Mutations in a nanobody designed against a DUF493 family protein

The site on this DUF493 family protein from Bacteroidota posed a problem of mixed chemistry. A binder had to meet charged and aromatic side chains on helices, hydroxyl groups on a loop and its adjoining strand, and a nonpolar C-terminal tail. All structures and outcomes described here were computed rather than measured, and remain likely but unverified predictions.

Target sequence: MTEDELKKFKEKLVETTTFPSVYMFKFIVPSEHRNIALVENLFEEEADIHTKESESGKYISITATQVAMNAEEILHIYKKASEVKGIIFL

Starting nanobody sequence: QLQLVESGGGLVQAGGSMRLSCAASRNIFNYEMGWHRQAPGKQRELVAKILADSIDYADSVKGRFTISRDNTKNTVYLQMNSLKVEDTAVYYCAALLGILKDTYWGQGTQVTVSS

Residues were numbered sequentially along each chain, not by an antibody convention. Each step mutated the baseline, meaning the best design up to that point, and was compared with it.

The first step was K101→D in binder CDR3, where the lysine had only grazed target K12. According to the prediction, the binder became no better or worse at holding the target, and the baseline stood. The aspartate formed a salt bridge with K12, whose backbone hydrogen bond with the binder shifted from L100 to I99. The cost of taking water away from the paired charges may have offset their attraction.

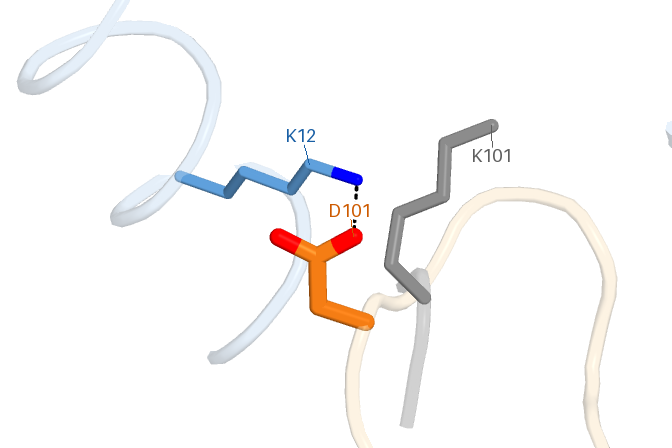
K101→D beside target K12, with the old side chain in gray, the new one in orange and the target in blue. The close-ups each come from a single predicted structure, whose polar contacts are dashed; a bond that most other predictions lack is treated as absent in the text.

Next, L51→F replaced a CDR2 leucine that rested against target I88. The variant's predicted binding fell far below that of the baseline. No reliable bound arrangement emerged, so new contacts could not be assigned, but the rigid ring may have been too large for the space.

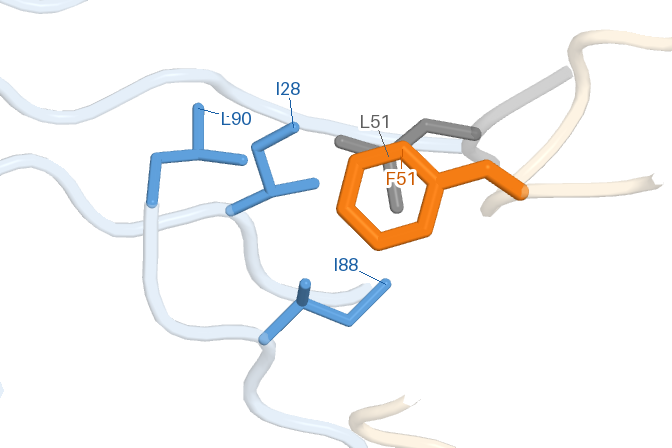
L51→F with target I28, I88 and L90.

In CDR1, N30→M replaced an asparagine in marginal contact with target M1, I87 and I88. Engineered into the baseline, the mutation tightened predicted binding and was carried forward. The methionine packed against target M1, I88 and F89, although binder L97 lost its contact with M1. A flexible nonpolar chain probably suited this hydrophobic patch better than a short amide.

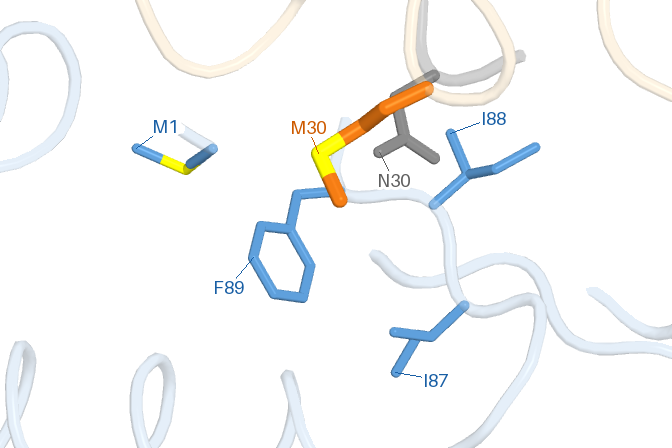
N30→M with target M1, I87, I88 and F89.

L100→H changed a CDR3 leucine that lay against target E5, K8 and F9 and made a backbone hydrogen bond to K12. The model suggested much looser binding than for the baseline, and could not place the binder with confidence. A polar imidazole was presumably a poor partner for F9 and the hydrocarbon stems of its charged neighbors.

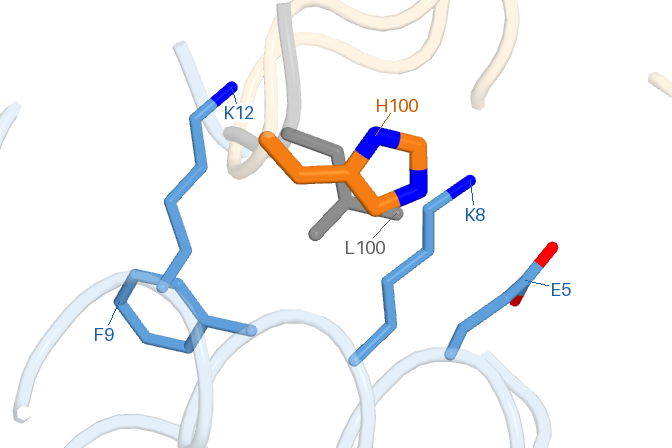
L100→H with target E5, K8, F9 and K12.

D53→I removed a CDR2 aspartate that hydrogen-bonded to target S54 and S56 and leaned on S56 and Y59. By prediction, the binder became far worse at holding the target. Its position in the complex was uncertain, but an isoleucine side chain cannot accept hydrogen bonds from serine hydroxyls, which offered a likely explanation.

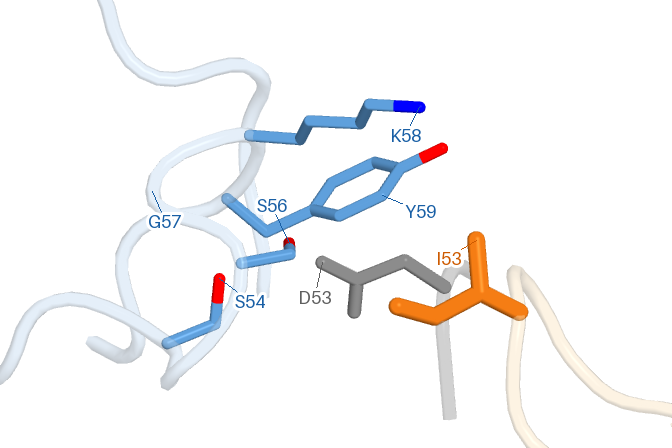
D53→I with target S54, S56 and Y59.

At the neighboring position, A52→G deleted a methyl group that sat against target Y59. In computed binding, this variant underperformed the baseline. Glycine only skimmed Y59 and I88. Binder R26 and M30 lost packing with target T2 and I88, respectively, while binder F29 reached Y59 and D102 gained a salt bridge to target K8. The missing methyl and a more flexible backbone may have outweighed those gains.

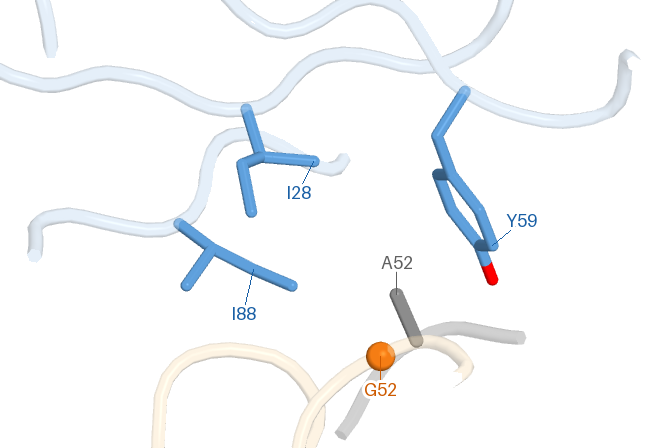
A52→G with target I28, Y59 and I88.

G98→P replaced a CDR3 glycine that scarcely reached target L90. Introduced into the baseline, the mutation strengthened modeled binding and was kept, giving N30→M + G98→P. The proline ring settled against L90, while binder M30 lost its packing with target I88. Proline plausibly helped both by adding nonpolar surface and by stiffening the loop.

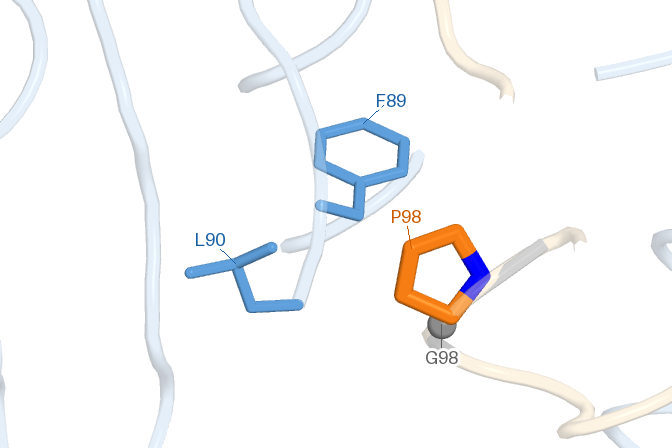
G98→P with target F89 and L90.

K101→D was then tried in this new background, where the lysine still only brushed target K12. The modeled complex suggested essentially unchanged binding, and the lysine stayed. The salt bridge to K12 reappeared, as did the shift of the backbone hydrogen bond from binder L100 to I99, and binder L97 replaced M30 against target M1. Again the new charge pair seemed to bring little net benefit.

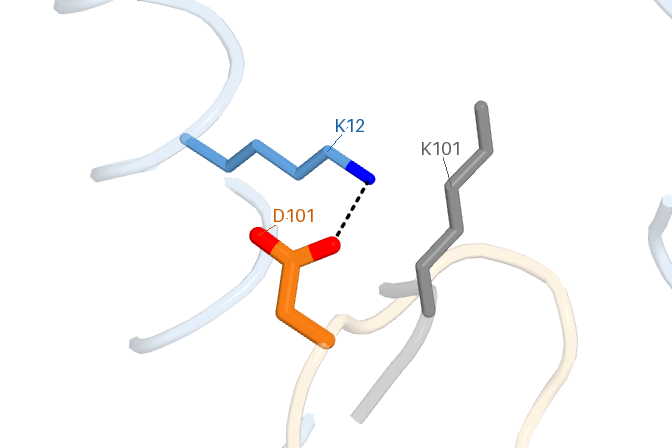
K101→D beside target K12.

L51→D put a carboxylate in place of the CDR2 leucine lying against target I88. According to the prediction, the binder held the target far less well, and no dependable geometry was obtained. Charge beside a nonpolar surface was probably costly. Together with the phenylalanine result, this suggested that the position depended on both the shape and the hydrophobicity of leucine.

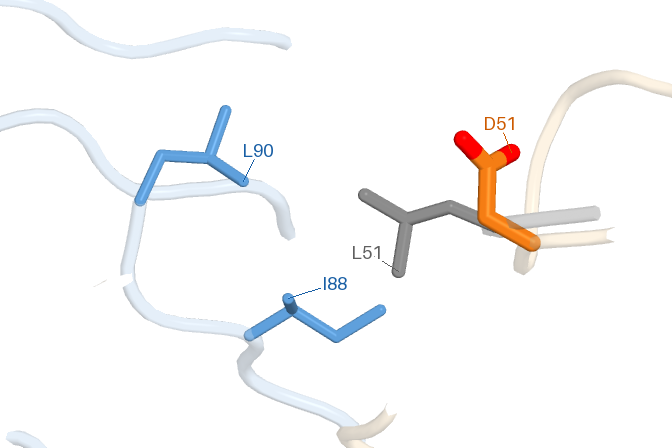
L51→D with target I88 and L90.

K101→N exchanged the lysine at the fringe of target K12 for a neutral amide. The variant's predicted binding paralleled that of the baseline, which was retained. Asparagine likewise made only glancing contact with K12. With positive, negative and neutral side chains faring alike, this position appeared to contribute little.

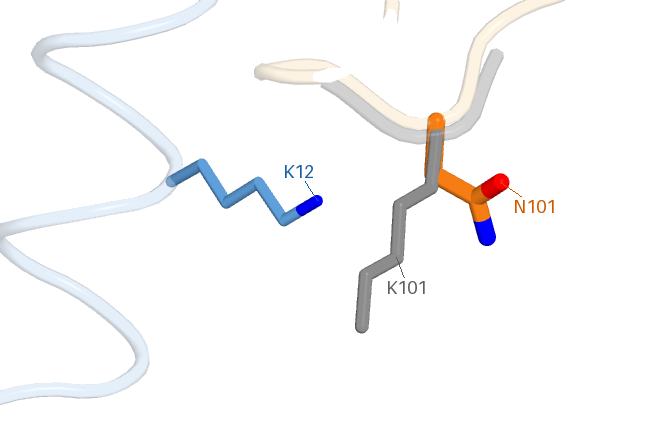
K101→N beside target K12.

A52→N enlarged the CDR2 alanine that touched target Y59. Built into the baseline, the mutation loosened predicted binding. Asparagine kept the contact with Y59, but binder D53 lost its hydrogen bond to target S54 and its packing against S56. The larger side chain probably disturbed the fit of its neighbor.

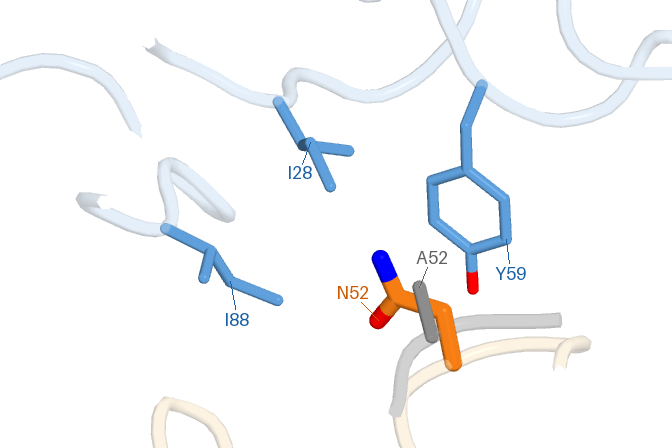
A52→N with target I28, Y59 and I88.

Y31→F removed the hydroxyl from a CDR1 tyrosine that hydrogen-bonded to target E5. The modeled complex indicated about the same binding as the baseline, so tyrosine remained. Phenylalanine lost the bond and made little contact with E5. The bond may have been dispensable because E5 had other partners, including a salt bridge with binder R26.

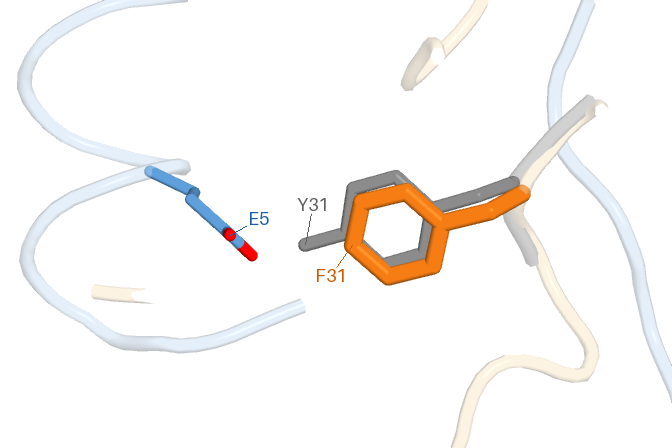
Y31→F beside target E5.

F29→K replaced a CDR1 ring that lay on target G86 and I88. The prediction left the binder neither better nor worse at holding the target, and the mutation was not adopted. Lysine hardly engaged either residue, which implied that the ring's packing had been worth little overall.

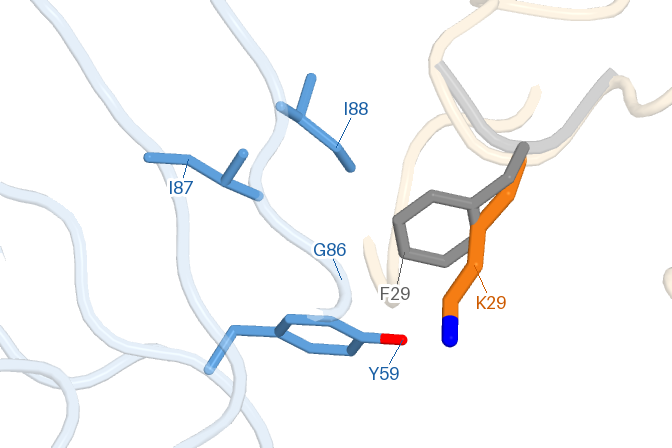
F29→K with target Y59, G86, I87 and I88.

L97→H altered a CDR3 leucine that pressed against target E5. In predicted binding, the variant underperformed the baseline by a wide margin. Histidine made only faint contact with target M1 and E5. Binder Y104 lost its hydrogen bond to E5, and binder M30 and D53 lost packing with target M1 and S56, respectively. Such scattered losses suggested that the leucine helped seat the binder as a whole.

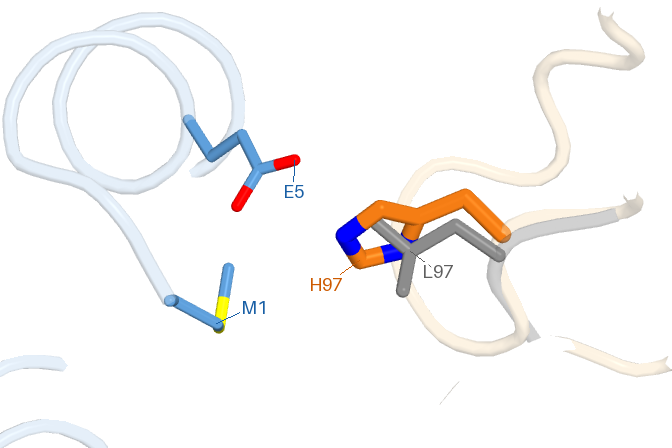
L97→H with target M1 and E5.

F29→I substituted a branched aliphatic chain for the ring on target G86 and I88. Engineered into the baseline, the mutation tightened computed binding and was carried forward. Isoleucine packed only against G86, so the contacts did not explain the gain. Since lysine had been neutral here, removing the ring was apparently not enough, and β-branching may have favored a suitable loop shape.

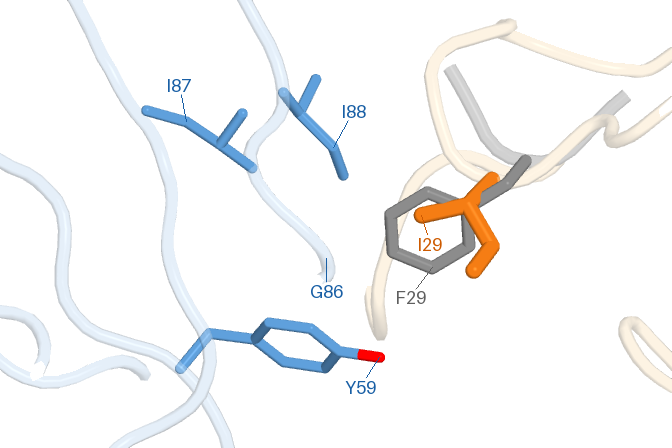
F29→I with target Y59, G86, I87 and I88.

A52→R placed a long cationic chain where the CDR2 alanine met target Y59. The modeled complex suggested far looser binding than for the baseline. Yet arginine packed against target Y59, G86 and I88 and hydrogen-bonded to the G86 backbone, while binder D102 gained a salt bridge to target K8. These contacts did not account for the loss, which may have reflected crowding or a partly buried charge. With glycine and asparagine also disfavored, a methyl group seemed the closest fit.

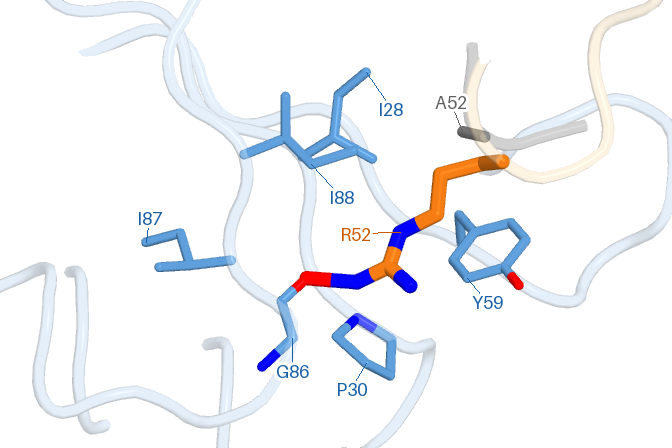
A52→R with target I28, Y59, G86 and I88.

The best design overall was F29→I + N30→M + G98→P. It was predicted to bind far better than the starting nanobody, and its interface was modeled with confidence.

Final nanobody sequence: QLQLVESGGGLVQAGGSMRLSCAASRNIIMYEMGWHRQAPGKQRELVAKILADSIDYADSVKGRFTISRDNTKNTVYLQMNSLKVEDTAVYYCAALLPILKDTYWGQGTQVTVSS

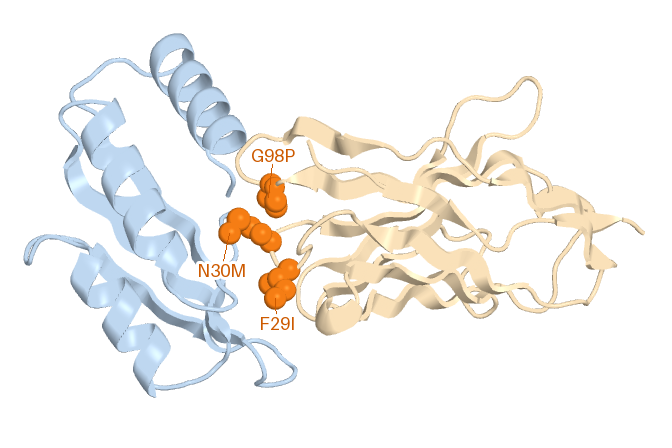
The whole final complex, with the target in pale blue, the binder in pale orange and the side chains of F29→I + N30→M + G98→P as orange spheres.

The predictions favored a binder with closely fitted nonpolar side chains and a polar anchor in CDR2. The positions most sensitive to change called for leucine at 51 against target I88, alanine at 52 against Y59, aspartate at 53 for S54 and S56, and leucines at 97 and 100 along the helix bearing E5. Along the target's tail, the preferred binder residues were isoleucine at 29 by G86, methionine at 30 against F89 and the N-terminal M1, and proline at 98 on L90. Binder I99 lay against target M1, F9, Y78 and F89, and binder R26 and Y104 made polar contacts with target E5, but these positions were not varied.

The changes to avoid, by prediction, were histidine at binder position 97 or 100, phenylalanine or aspartate at 51, isoleucine at 53, and shrinking or enlarging the alanine at 52. Neither a salt bridge from position 101 nor the hydroxyl at 31 made an appreciable difference to predicted binding, so an added contact was not in itself a reason to prefer a side chain.